# Recognizing a mixed acidic and nonpolar site with a nanobody

Carboxylates are costly to strip of water, while leucine side chains favor burial. The site studied here, on an antibiotic biosynthesis monooxygenase from Ktedonobacteria, sets the two side by side, so a binder must cover nonpolar surface without stranding charge. Structures and outcomes alike are computed predictions, not laboratory measurements.

Target sequence: MMQRNDNEVTEDKVTLPPVVLINVFEVPIEKGSAFVEWWKQSSEALKKEAGFIDAKLHRSLQPGARFQFINIAHWETAESLELARTKNQEVLQSLTPGRGTPALYEITAQY

Starting nanobody: QVQLQESGGGLVQAGGSLRLSCAASGNNFRLFGYGWYRQAPGKEREFVAAIYARGITKYADSVKGRFTISRDNAKNTVYLQMNSLKPEDTAVYYCASLLLGYWGQGTQVTVSS

A model of the two together, with the target as the first chain:
């Protein structure tokens, strides 16, 4: 269990860049609806946190795809995501009907 | 790929001090948070301290007031200053990223009575 020391806050003035969280999920076909509900419940907690920008859950259009669902979420900084996950650990530890593989990205090019 | 390497462990008498270092390779050190965890034989790995990109710190209750975590972004290094050490602080100490899943190999700290 983590505890915060509120008496020793030091803030670095460096501006931190935004990050993209992409989580690809292996979900058994019969558990698709339960997985979407789990995602909605988890997102209700996270969308209220400082630094949350948006999140979209995508379902594959291809039958039999290994990754039936992909979550793409935008956060103002990696730190905001770190703090949000720590604060909401119990909800995020709830049993998921699938297996996620998360990774963090930055936008390096766009049109 | 990020590599984390701990150093500074050793044998110390109760009441003594040690400073652990964690050197991180790779880019973007200053954008992420890091922590120290420890594992005694036969026990689960437990949280010790964390430091976030902007310098916010958190500590386990068992080490609060005795341990201080800090970072040096110019050297890509996280430190754990451990004072007033007790035999129950004996463990392998691991440095880890808070979000990215990278872990060091660990450094042994042994506190004798």
């Amino acid at each position: 269990m983590m505890q915060r020391n509120d008496n020793e806050v030091t803030e670095d003035k460096v501006t931190l860049p935004p990050v993209v969280l992409i989580n690809v999920f292996e979900v058994p076909i019969e558990k698709g609806s339960a997985f979407v509900e789990w995602w909605k419940q988890s997102s209700e907690a996270l969308k209220k946190e400082a630094g949350f920008i948006d999140a979209k859950l995508h379902r594959s259009l291809q039958p039999g795809a290994r990754f039936q669902f992909i979550n793409i979420a935008h956060w103002e900084t990696a730190e905001s995501l770190e703090l949000a996950r720590t604060k909401n650990q119990e909800v995020l530890q709830s049993l998921t009907p699938g297996r996620g593989t998360p990774a963090l990205y930055e936008i390096t090019a766009q049109y | 790929q990020v590599q984390l390497q701990e150093s500074g462990g050793g044998l110390v008498q109760a009441g003594g001090s040690l400073r652990l270092s964690c050197a991180a390779s790779g880019n973007n050190f200053r954008l992420f948070g890091y922590g120290w965890y420890r594992q005694a034989p036969g026990k689960e790995r437990e949280f010790v301290a964390a430091i976030y990109a902007r310098g916010i710190t958190k500590y386990a209750d068992s080490v609060k007031g005795r341990f201080t975590i800090s970072r040096d972004n110019a050297k890509n290094t996280v430190y754990l200053q451990m004072n007033s050490l007790k035999p129950e602080d004996t463990a392998v100490y691991y440095c880890a990223s808070l979000l990215l899943g990278y872990w060091g190999q660990g450094t042994q700290v042994t506190v004798s009575s």

Numbering runs sequentially along each chain, not by an antibody scheme. Mutations are always in the nanobody, and each design is compared with the current lead, initially the starting sequence.

## Design 1

Tyrosine 52 to threonine removes a CDR2 ring that rests on the target's Glu79, Glu82 and Leu83. Predicted affinity falls relative to the current lead. No reliable binding geometry emerges, probably because threonine is too short to cover this stretch of helix.

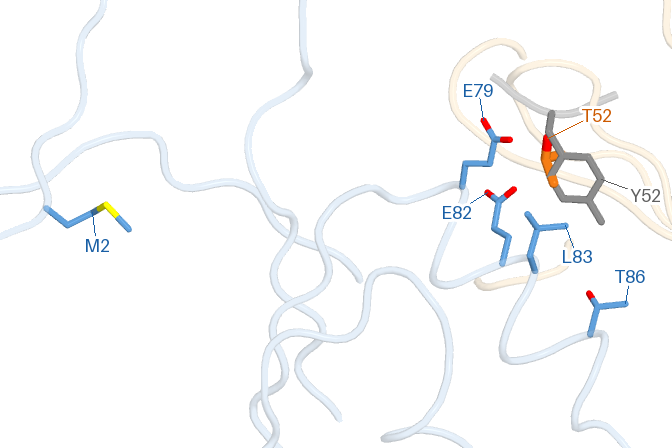
Tyrosine 52 to threonine near target Glu79, Glu82 and Leu83, with the old side chain gray, the new one orange and target residues blue. In every panel, a dashed line is a polar contact in that particular model; a bond that most other predictions lack is treated as absent in the text.

## Design 2

Lysine 58 to asparagine alters a CDR2 residue that only grazes the target's Leu83 and Thr86. The mutation seems to help modelled binding, and this design becomes the lead. Asn58 makes no persistent contact, so its own interactions do not explain the gain.

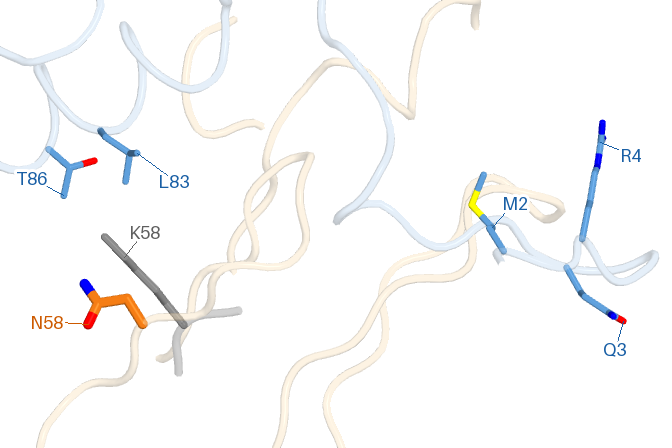
Lysine 58 to asparagine near target Leu83 and Thr86.

## Design 3

Three mutations come together: phenylalanine 32 to tyrosine, arginine 54 to tyrosine and leucine 98 to isoleucine. Phe32 lies against target Ala78 and Leu104, and Leu98 against Glu82. Arg54 touches Leu16 and holds Glu79 by a salt bridge and a backbone hydrogen bond.

The prediction is worse than for the lead, and placement becomes uncertain. Losing the ion pair may matter, but the mutations cannot be separated.

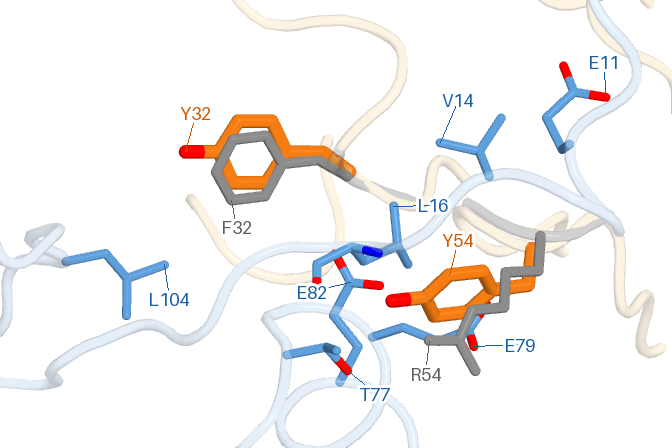
Arginine 54 and phenylalanine 32, each to tyrosine, overlaid on the earlier pose near target Leu16, Glu79 and Leu104.

## Design 4

Alanine 53 to serine adds a hydroxyl to a residue that touches target Leu16 and hydrogen-bonds to Glu79 through its backbone. Compared with the lead, it produces much looser predicted binding, with no dependable pose. This spot may be too snug or too nonpolar for a hydroxyl.

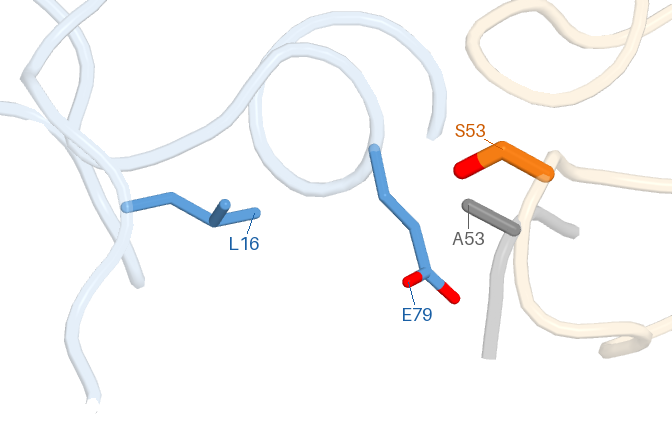
Alanine 53 to serine beside target Leu16 and Glu79.

## Design 5

Tyrosine 52 to threonine returns, now alongside Asn58, again removing the ring from target Glu79, Glu82 and Leu83. The modelled interaction loses much of its strength, and the nanobody finds no settled position. The ring's broad surface appears to matter in both backgrounds.

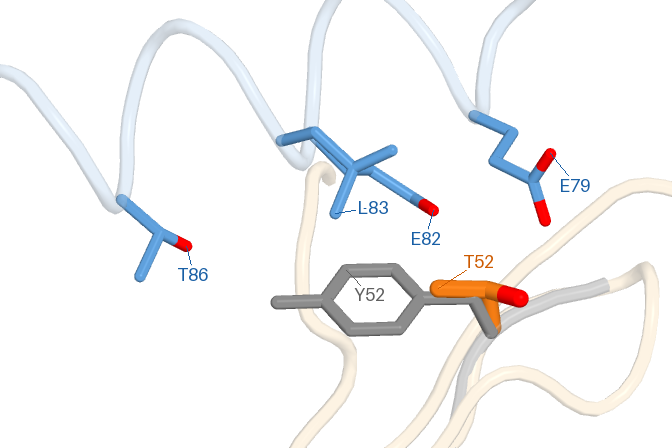
Tyrosine 52 to threonine, overlaid on the earlier pose near target Glu79, Glu82 and Leu83.

## Design 6

Arginine 30 to asparagine changes a CDR1 residue that just brushes target Val14 and Leu16. Predicted affinity drops sharply, leaving the pose unresolved. Such light contacts do not account for the loss, though arginine might support the loop or attract the acidic surface from a distance.

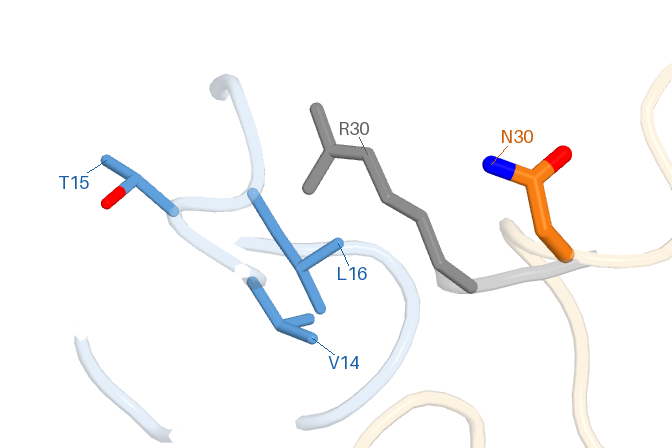
Arginine 30 to asparagine near target Val14, Thr15 and Leu16.

## Design 7

Phenylalanine 32 to tyrosine and leucine 98 to isoleucine alter the contacts with target Ala78 and Leu104, and with Glu82, respectively. The pair seems to hurt modelled binding, and no clear pose results even with Arg54 intact. A hydroxyl may sit poorly against Ala78 and Leu104, but neither mutation is isolated.

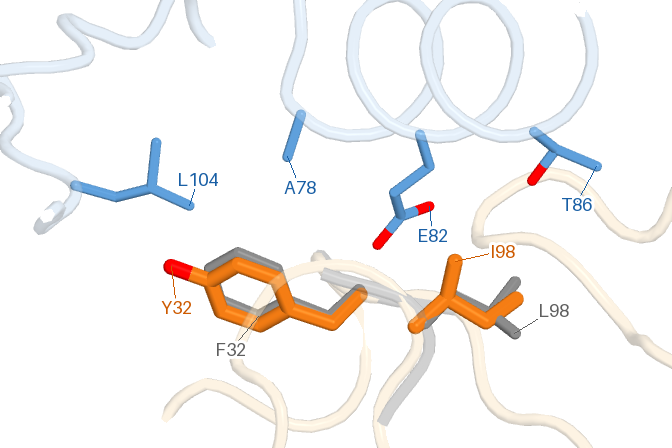
Phenylalanine 32 to tyrosine and leucine 98 to isoleucine, overlaid on the earlier pose near target Ala78, Glu82 and Leu104.

## Design 8

Phenylalanine 32 to tyrosine is paired with arginine 54 to valine, affecting the ring on target Ala78 and Leu104 and the side chain on Leu16 and Glu79. The computed result is far worse than the lead's, with no trustworthy geometry. Valine has neither arginine's reach nor its charge, which plausibly adds to any cost of Tyr32.

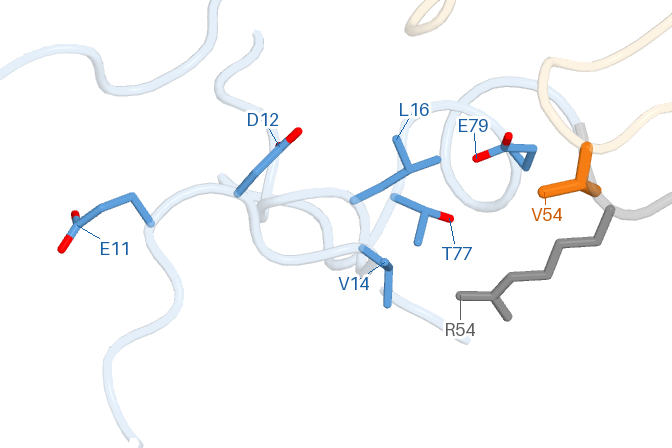
Arginine 54 to valine near target Asp12, Leu16 and Glu79.

## Design 9

This design combines alanine 53 to phenylalanine, glycine 55 to lysine and leucine 99 to lysine. Ala53 meets target Leu16 and Glu79, Gly55 has no lasting contact, and Leu99 in CDR3 nestles among Leu81, Glu82, Arg85 and Leu104.

Predicted binding is much looser, and the docking is undefined. Crowding at position 53 and a charge buried at position 99 are both plausible causes.

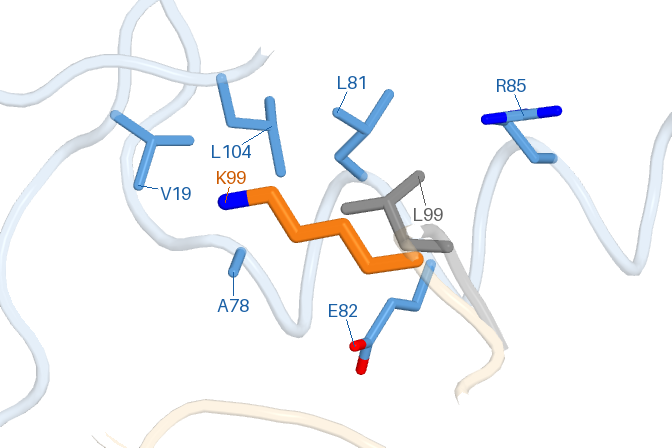
Leucine 99 to lysine, overlaid on the earlier pose near target Leu81, Arg85 and Leu104.

## Design 10

Arginine 54 to aspartate reverses the charge of a residue that touches target Leu16 and pairs with Glu79. The modelled interaction weakens greatly, and no convincing complex forms. Aspartate probably replaces attraction to Glu79 with repulsion, while offering Leu16 less hydrocarbon.

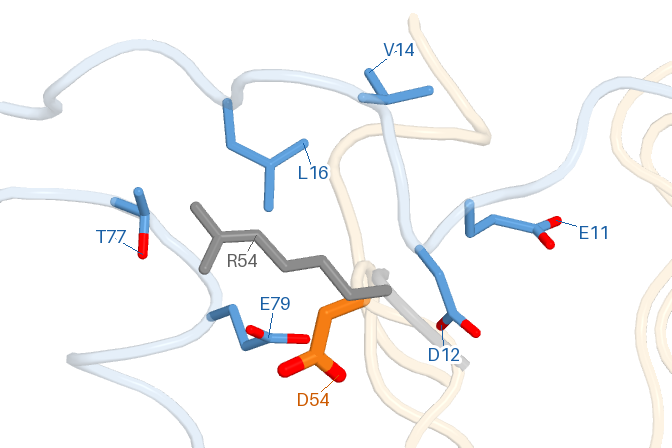
Arginine 54 to aspartate, overlaid on the earlier pose near target Asp12, Leu16 and Glu79.

## Design 11

Leucine 99 to phenylalanine enlarges the side chain among target Leu81, Glu82, Arg85 and Leu104. Predicted affinity rises, and this design becomes the lead.

Phe99 keeps Leu81, Arg85 and Leu104 and reaches Leu21 and Pro102 on the target's strands, although Glu82 drops from its contacts here. The ring likely fills a hydrophobic recess that leucine only partly occupies. Elsewhere, the nanobody's Ile56 settles against target Leu83.

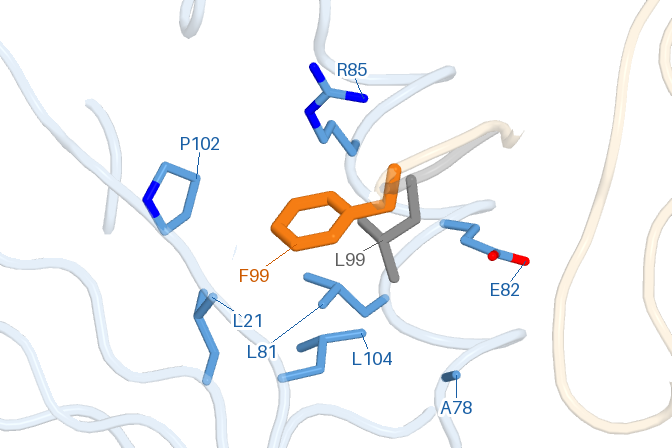
Leucine 99 to phenylalanine among target Leu21, Leu81, Arg85, Pro102 and Leu104.

## Design 12

CDR2 receives tyrosine 52 to lysine, alanine 53 to arginine and isoleucine 56 to phenylalanine. Tyr52 covers target Glu79, Glu82 and Leu83 and now hydrogen-bonds to Thr86; Ala53 meets Leu16 and Glu79; Ile56 rests on Leu83.

The set seems to hurt modelled binding badly, leaving no secure placement. Added positive charge apparently cannot offset the combined changes in shape.

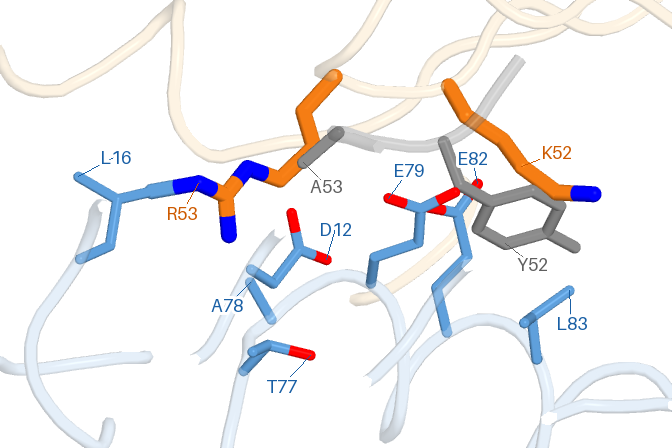
Tyrosine 52 to lysine and alanine 53 to arginine near target Leu16, Glu79 and Glu82.

## Design 13

Leucine 98 to arginine changes a CDR3 residue that leans on target Glu82 and hydrogen-bonds to Arg85 through its backbone. The prediction is far worse, with no credible pose. Arginine might pair with Glu82, but its length and the like charge of Arg85 probably outweigh that.

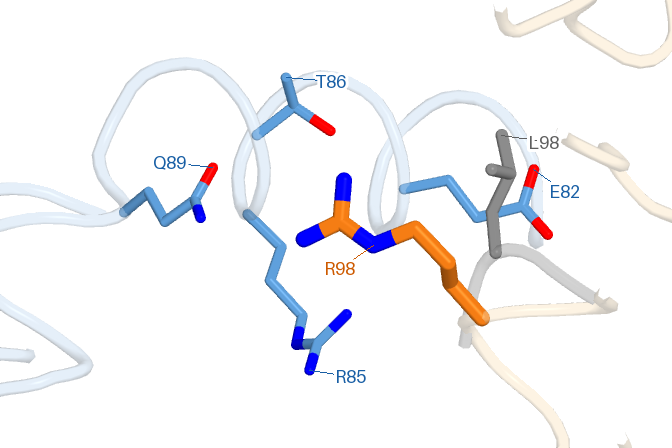
Leucine 98 to arginine, overlaid on the earlier pose near target Glu82 and Arg85.

## Design 14

Glycine 55 to arginine accompanies leucine 98 to isoleucine. Gly55 skims target Glu79, while Leu98 contacts Glu82 and Arg85. The pair produces tighter predicted binding, and both mutations pass into the new lead.

Arg55 lightly touches target Val9 and Glu79. Ile98 retains Glu82 but not the backbone bond to Arg85, and the nanobody's Ile56 loosens from Leu83. These contacts do not explain the gain, though extra positive charge may suit the acidic surroundings.

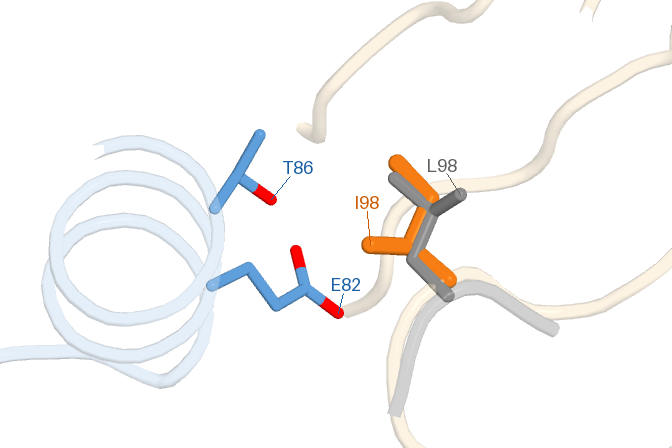
Leucine 98 to isoleucine near target Glu82 and Thr86.

## Design 15

Isoleucine 56 to lysine replaces a residue in glancing contact with target Thr10, Glu79 and Leu83. The modelled interaction keeps about the same strength, so the lead retains Ile56. Lys56 lies against target Glu11, apparently trading one peripheral contact for another.

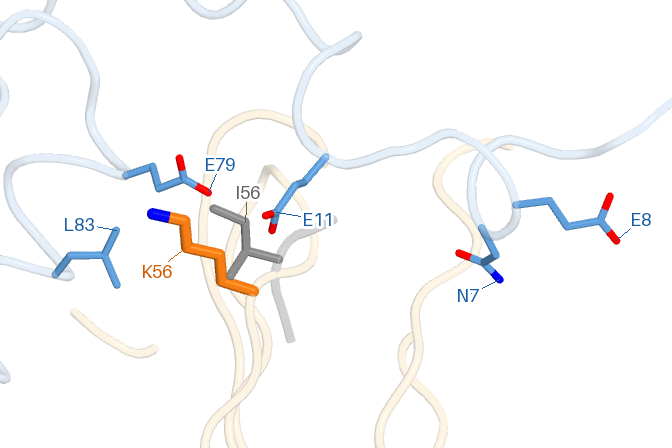
Isoleucine 56 to lysine near target Glu11, Glu79 and Leu83.

## Design 16

Tyrosine 52 to serine keeps a hydroxyl but removes the ring over target Glu79, Glu82 and Leu83. Predicted affinity falls steeply, and the pose is indeterminate. As with threonine, a small alcohol seems unable to replace aromatic packing.

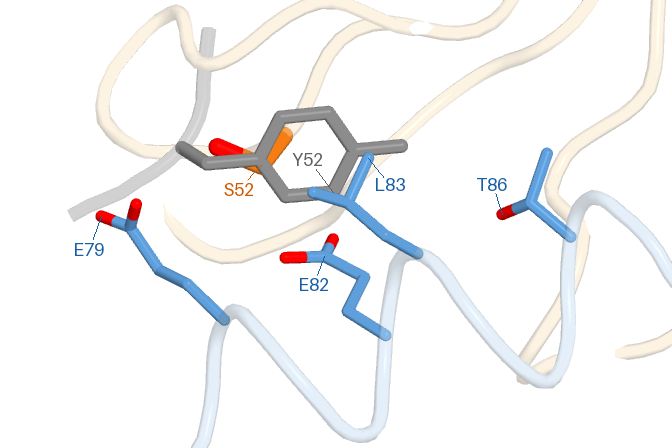
Tyrosine 52 to serine near target Glu79, Glu82 and Leu83.

## Design 17

Asparagine 28 to threonine, tyrosine 52 to phenylalanine and asparagine 58 to lysine enter together. Neither asparagine has a regular partner, while Tyr52 covers target Glu79, Glu82 and Leu83. The set seems to help modelled binding greatly and becomes the lead.

Phe52 preserves the ring's contacts, suggesting that the hydroxyl is dispensable, and Thr28 stays unengaged. The restored Lys58 hydrogen-bonds to the backbone and side chain of target Thr86. The nanobody's framework Tyr37 gains a hydrogen bond to the target's Leu92 backbone and packs against Gln93 and Leu95, while its Leu100 leaves target Leu104.

The broader footprint may explain the gain, but no single mutation can be credited. Since removing Lys58 is favorable in design 2, its value likely depends on context.

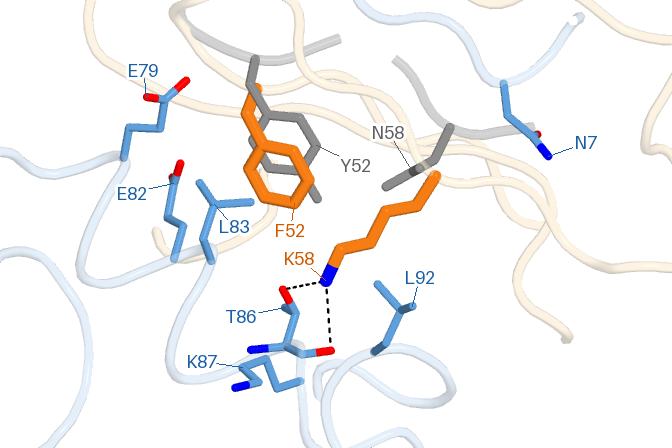
Tyrosine 52 to phenylalanine and asparagine 58 to lysine near target Glu82, Leu83 and Thr86.

## Design 18

The mutations are isoleucine 56 to threonine, lysine 58 to arginine and isoleucine 98 to proline. Ile56 now contacts target Glu11 and Leu83, Lys58 bonds to Thr86, and Ile98 rests on Glu82.

The prediction is far worse, with no well-defined complex, so the lead stands. Proline may distort CDR3 and arginine may disturb the Thr86 bonds, but their effects are not separated from that of Thr56.

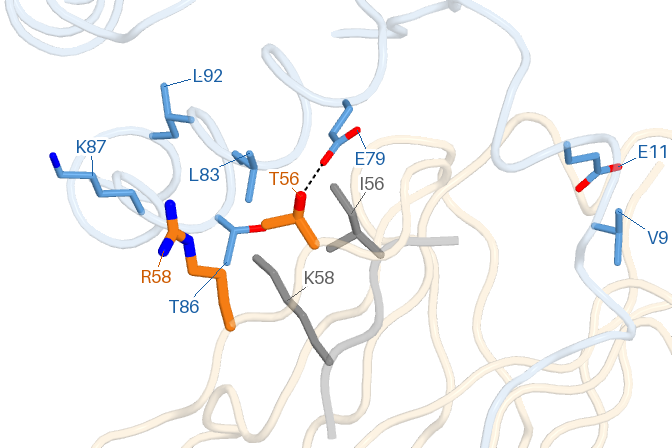
Isoleucine 56 to threonine and lysine 58 to arginine near target Glu11, Leu83 and Thr86.

## What the target asks of a binder

Design 17 is the best overall, with a confidently modelled interface and far better predicted binding than the start. It carries Thr28, Phe52, Arg55, Ile98 and Phe99, with Lys58 restored.

Final nanobody: QVQLQESGGGLVQAGGSLRLSCAASGNTFRLFGYGWYRQAPGKEREFVAAIFARRITKYADSVKGRFTISRDNAKNTVYLQMNSLKPEDTAVYYCASIFLGYWGQGTQVTVSS

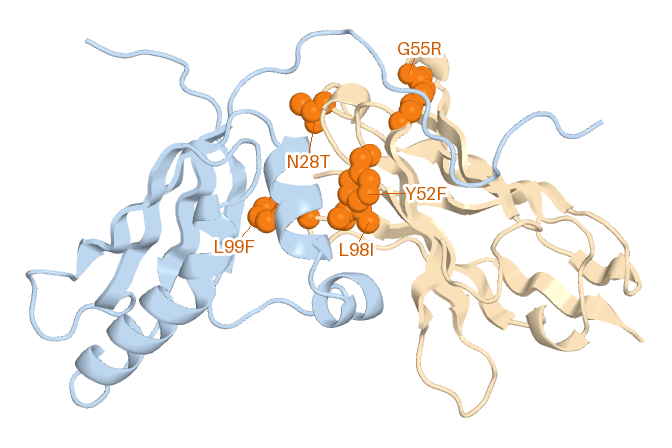
The final complex, with the target pale blue, the nanobody pale orange and side chains that differ from the start as orange spheres.

The predictions favor aromatic rings at nanobody position 99, in the recess lined by target Leu21, Leu81, Pro102 and Leu104, and at position 52, across Glu79, Glu82 and Leu83. They support keeping Phe32 against Ala78 and Leu104, a small alanine at 53 and a branched hydrocarbon at 98 against Glu82.

Positive charge is favored toward the edges. In the final model, the nanobody's Arg54 contacts target Asp12, Leu16 and Glu79, Arg55 forms a salt bridge with Asp12, and Lys58 bonds to Thr86. Arg30 is worth retaining, and position 56 accepts isoleucine or lysine. Framework residues Tyr37, Phe47 and Trp103 extend the interface over target Leu92, Gln93 and Leu95.

The predictions disfavor small polar residues at nanobody positions 52 and 53, an acid at 54 and arginine at 98. Tyrosine at 32, lysine at 99 and proline at 98 are also suspect, although each appears only in combination with other mutations.